# Mutating a nanobody against a Raineyella S4 domain protein

The nanobody covered a helical patch and neighbouring loops on the RNA-binding S4 domain-containing protein from Raineyella. This surface offered a tryptophan and small or branched nonpolar side chains, bordered by a lysine, polar amides and acidic residues.

Target sequence: MQSTSGPRTPGQDPQDTPPGAADDPISSAADEQTIKLGQFLKWANLAESGAEARELVQGGYVRVDGEVETRRGRHLHVGQQVTLAYPGEDEITVVVEDL

Starting nanobody: DVQLVESGGGVVQPGGSLRLSCVASGYTFRYLAFGWYRQAPGKEREKVAHIINERFPTYADSAKGRFTISRDESKNTVYLQMNSLRPEDTAAYYCRAFVYRTDRYYWGQGTLVTVSS

Every structure and outcome here was computed by a predictive model, and none was measured in an assay. Each variant was made from the current lead, the best design up to that point. Residues belong to the nanobody unless marked as the target's.

1. The first variant combined R30→K and F56→N. R30 in CDR1 had grazed target W43, D98 and L99, while F56 in CDR2 had rested against target E97. The pair was predicted to be strongly affinity-enhancing and became the current lead. In a shifted pose, K30 and N56 made only glancing contacts, and Y100 reached target L99. A small amide may suit the acidic edge better than a phenyl ring, but neither mutation was tested alone.

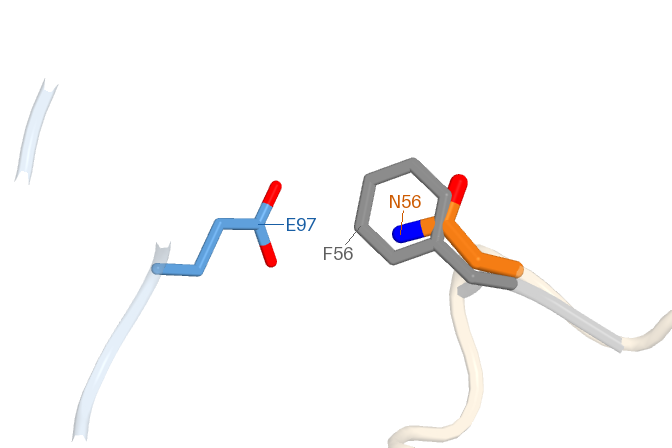
F56→N beside target E97, with the old binder laid onto the new pose; the old side chain is gray, the new one orange and the target blue. These views use one predicted model apiece and draw its polar contacts as dashes; the description keeps to bonds found in a majority of the models.

2. R101→K and R104→G changed CDR3, where R101 had brushed target E32 and Q39, and R104 target Q15. On this prediction, the pair would make binding weaker, so it was dropped. The pose moved, K101 only grazed target E32, G104 had no steady partner, and Y105 came off target K42. Glycine may have loosened the loop.

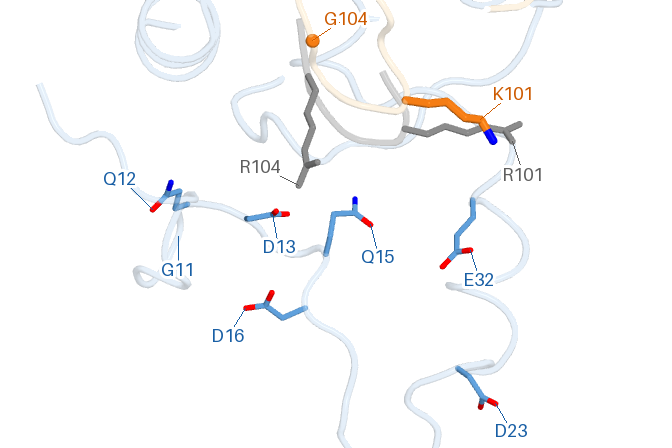
R101→K and R104→G, with target residues including Q15 and E32.

3. T102→M and R104→S replaced residues that had lightly touched target T17 and Q15, respectively. When they were introduced, predicted binding declined, and the current lead stayed. Neither new residue found a lasting contact in the altered pose. Both variants lacking R104 had fared worse, hinting at a role for it, though each carried a second mutation.

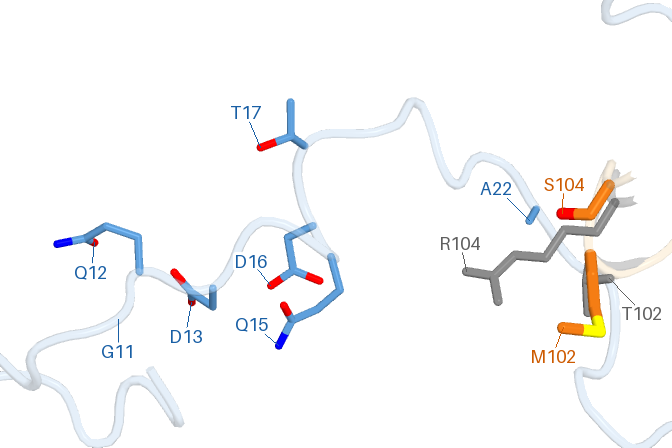
T102→M and R104→S, with target residues including Q15 and T17.

4. H50→L replaced a CDR2 histidine that had hydrogen-bonded to the backbone of target W43 and lain against target A44 and N45. Following this mutation, the nanobody was expected to bind far more weakly, and H50 was kept. No reliable pose emerged. Leucine's side chain cannot form hydrogen bonds, so it probably left a target backbone group without a partner.

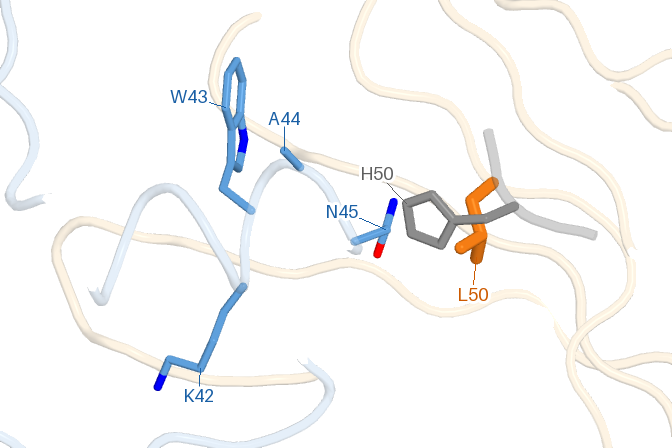
H50→L beside target K42, W43, A44 and N45.

5. Y27→F changed a CDR1 residue with no steady target contact, and N56→D one that had skimmed target E97. With both, the modelled association seemed to deteriorate sharply, and the variant was set aside. Its placement was uncertain. Aspartate may have been repelled by target E97, although an effect of Y27→F could not be excluded.

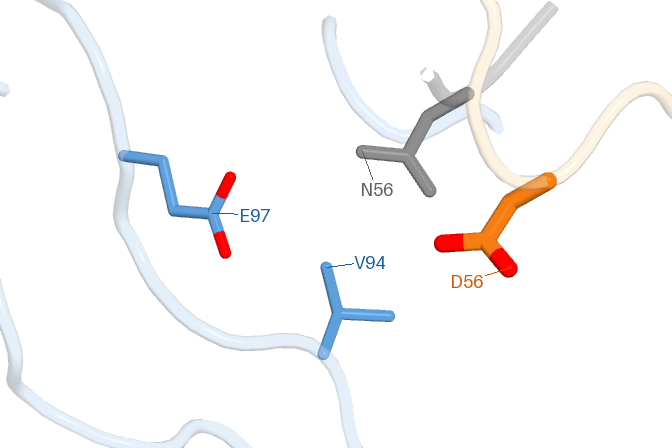
N56→D near target V94 and E97.

6. L32→K in CDR1 came with T102→D in CDR3. L32 had just reached target W43, and T102 target T17. The pair was predicted to be strongly affinity-reducing and was discarded. No dependable pose showed why, but both mutations added charge, which is costly to shield from water without a partner.

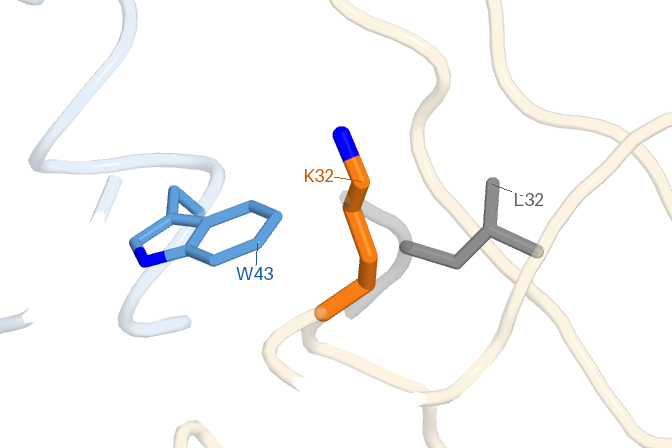
L32→K near target W43, with the variant laid onto the earlier design's pose.

7. Y31→V and A33→F altered CDR1, where Y31 had leaned on target L99 and A33 on target W43. On this prediction, they would make binding much weaker, so neither was retained. The complex could not be modelled with confidence. Phenylalanine may have crowded the tryptophan, while valine may have fallen short of target L99.

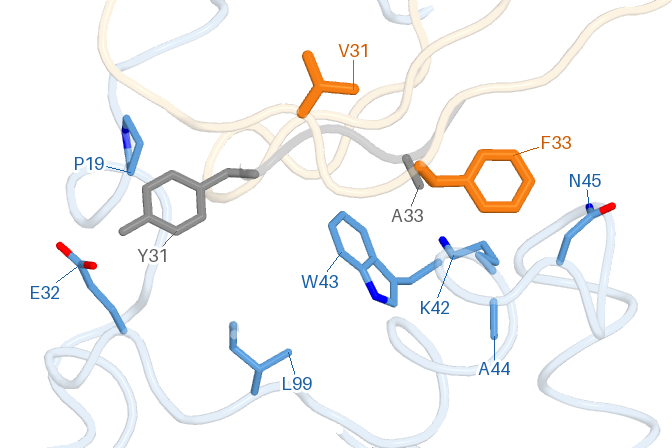
Y31→V and A33→F laid onto the earlier design's pose, with target residues including W43 and L99.

8. Y27→W was paired with R101→N. Y27 had lacked a steady target partner, and R101 had grazed target E32 and Q39. When they were introduced, computed binding declined steeply, leaving the current lead unchanged. N101 hydrogen-bonded to the backbone of target T34 and met target I35, but the pose shifted, and hydrogen bonds from K47 to target N45 and from Y100 to target Q39 disappeared. The losses apparently outweighed the local gain.

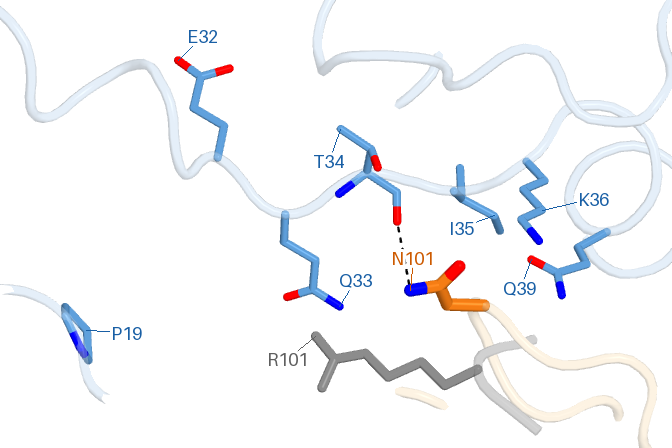
R101→N, with target residues including T34, I35 and Q39.

9. Y105→N removed a CDR3 tyrosine that had lain against target K42 and hydrogen-bonded to the backbone of target E48. Following this mutation, the nanobody was predicted to bind much more weakly, so Y105 stayed. N105 held no steady contact. The rearranged complex gained contacts with target Q39, F40 and V94, but framework Y37 and CDR3 R96 both lost their hold on target E48. The tyrosine's reach probably stabilized that side of the interface.

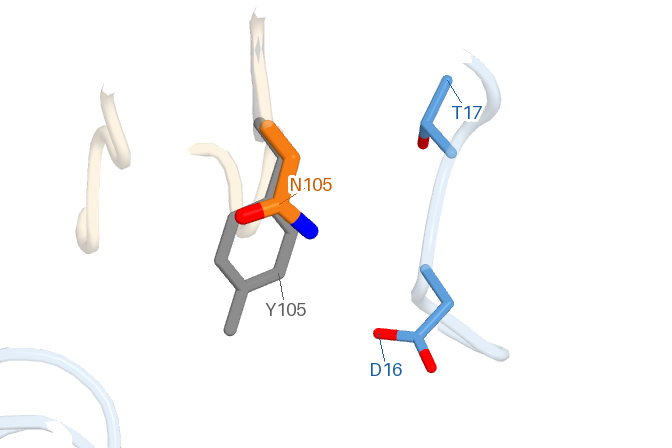
Y105→N with target D16 and T17, the old binder laid onto the new pose.

10. I52→L in CDR2 accompanied R101→K. I52 had sat against target W43 and A44, while R101 had brushed target E32 and Q39. With this pair, the modelled association seemed to improve greatly, making it the current lead. The pose adjusted: L52 kept the same partners, K101 grazed target Q33, Y31 gained a backbone hydrogen bond to target W43, and K47 lost its packing against target N45. Leucine's different branching may have seated the nanobody better, though its contribution was not isolated.

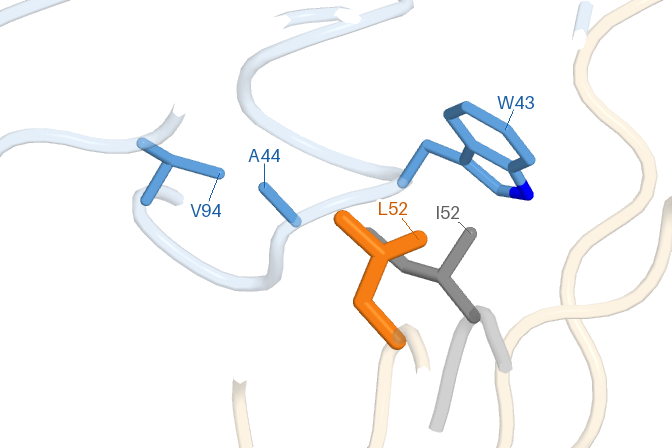
I52→L beside target W43, A44 and V94.

11. T58→N changed a CDR2 residue in faint contact with target N45, and D103→N changed the CDR3 aspartate salt-bridged to target K42. The combination was predicted to be strongly affinity-reducing and went no further. No trustworthy pose was found. Asparagine has aspartate's size without its charge, making loss of the salt bridge a plausible cause.

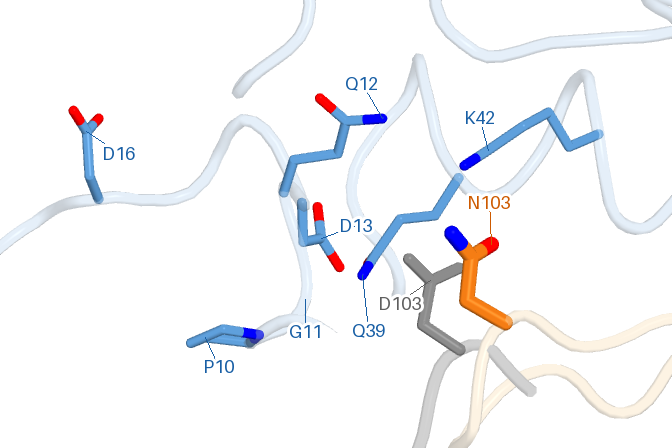
D103→N, with target residues including Q39 and K42.

12. Y31→P and Y100→R replaced two tyrosines that had contacted target L99 and made backbone hydrogen bonds to target W43 and Q39, respectively. Y100 had also nestled against target I35 and W43. On this prediction, the pair would make binding far weaker, and both tyrosines were kept. The binding geometry was unresolved. Proline may have distorted CDR1, and arginine may have suited the nonpolar patch poorly.

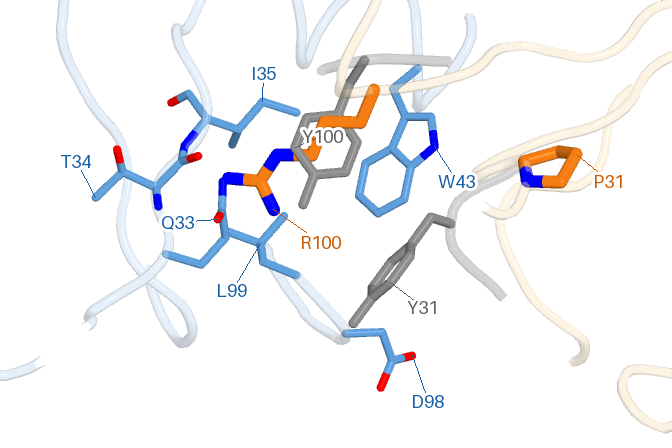
Y31→P and Y100→R laid onto the earlier design's pose, with target residues including I35, W43 and L99.

13. Y100→F removed only the hydroxyl from the ring lying among target I35, W43 and L99. When it was introduced, predicted binding declined sharply, so it was rejected. No convincing pose remained. The earlier contacts did not explain this, since phenylalanine could in principle preserve both the packing and the backbone hydrogen bond.

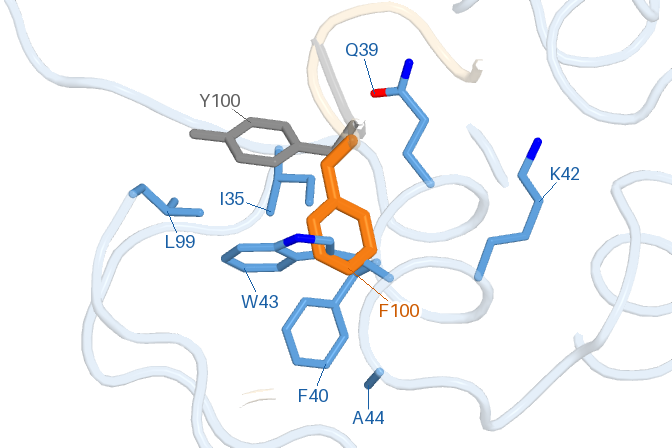
Y100→F laid onto the earlier design's pose, with target residues including I35, Q39, W43 and L99.

14. A33→S added a hydroxyl to the small side chain resting on target W43. Following this mutation, the nanobody was expected to bind more strongly, and the variant became the current lead. S33 preserved the packing and hydrogen-bonded to the backbone of target W43. Serine was probably small enough to add that bond without crowding.

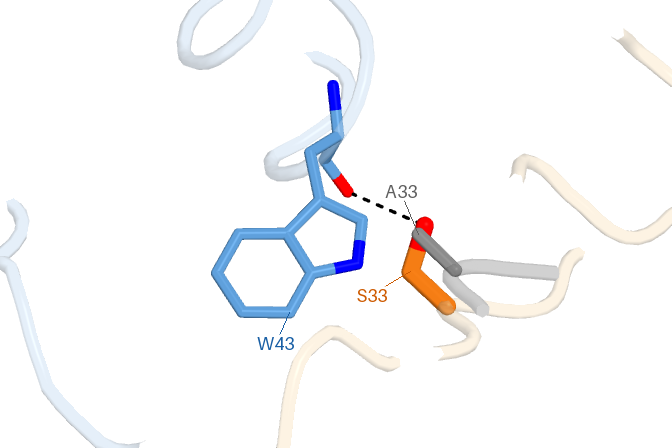
A33→S beside target W43.

15. L32→F came with R55→S. L32 had grazed target W43, and R55 in CDR2 had formed salt bridges with target E97 and D98. With both mutations, the modelled association seemed to hold about level, and the current lead was retained. F32 still only brushed the tryptophan, S55 had no steady partner, and Y31 left target L99. New contacts may have compensated: K30 and R96 hydrogen-bonded to the backbones of target L99 and E48, respectively, and D103 met target Q39.

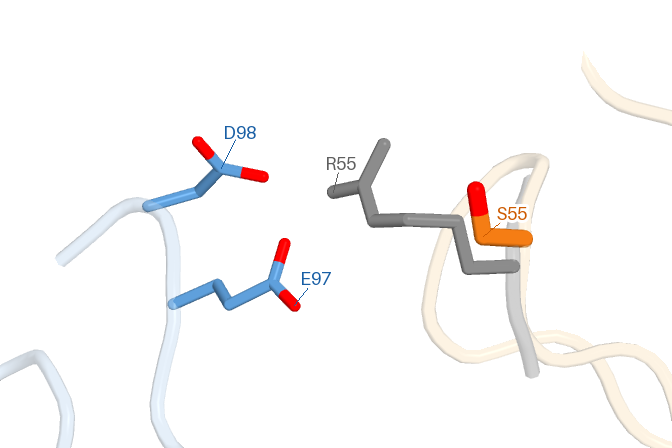
R55→S near target E97 and D98.

16. Y31→A was combined with D103→Q. Y31 had lain against target L99 and made a backbone hydrogen bond to target W43, while D103 had paired with target K42. The change was predicted to be strongly affinity-reducing and was not adopted. The nanobody could not be placed reliably. Losing the ring, the charge or both may have been responsible.

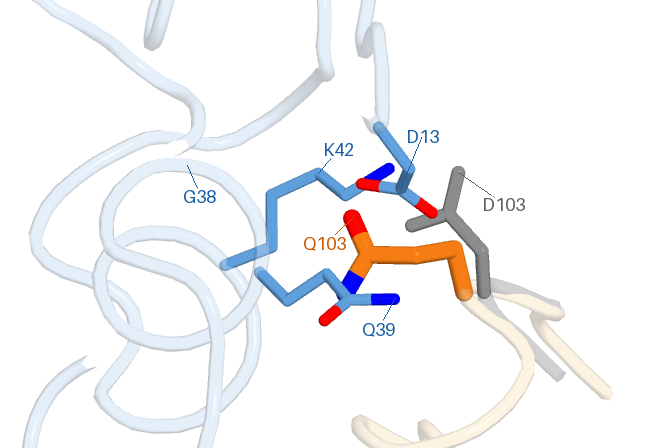
D103→Q laid onto the earlier design's pose, with target D13, G38, Q39 and K42.

The best design overall was variant 14, which carried R30→K, A33→S, I52→L, F56→N and R101→K and was predicted to bind far better than the starting nanobody.

Final sequence: DVQLVESGGGVVQPGGSLRLSCVASGYTFKYLSFGWYRQAPGKEREKVAHILNERNPTYADSAKGRFTISRDESKNTVYLQMNSLRPEDTAAYYCRAFVYKTDRYYWGQGTLVTVSS

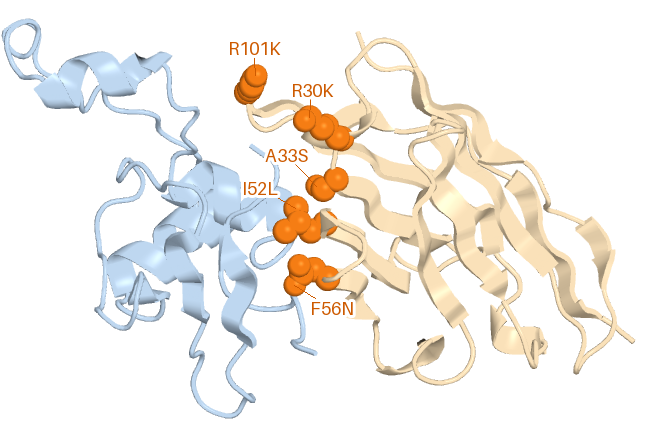
The whole final complex, with the target pale blue, the binder pale orange and the side chains that differ from the start as orange spheres.

The predictions favored a binder that surrounded target W43 with L52, F98 and Y100 while hydrogen-bonding to its backbone through H50 and S33. Single mutations gave the clearest preferences: a small hydroxyl-bearing side chain at 33, histidine over leucine at 50, tyrosine over even phenylalanine at 100, and tyrosine over asparagine at 105, beside target K42 and E48.

Around that core, the favored design matched charges, with D103 facing target K42 and R96 facing target E48, whereas the R55 salt bridges appeared dispensable alongside L32→F. Paired mutations more tentatively favored tyrosine at 31, leucine at 52, a neutral amide at 56 and arginine at 104. With the same caution, the predictions argued against bulk at 33, an acid at 56 and loss of the negative charge at 103.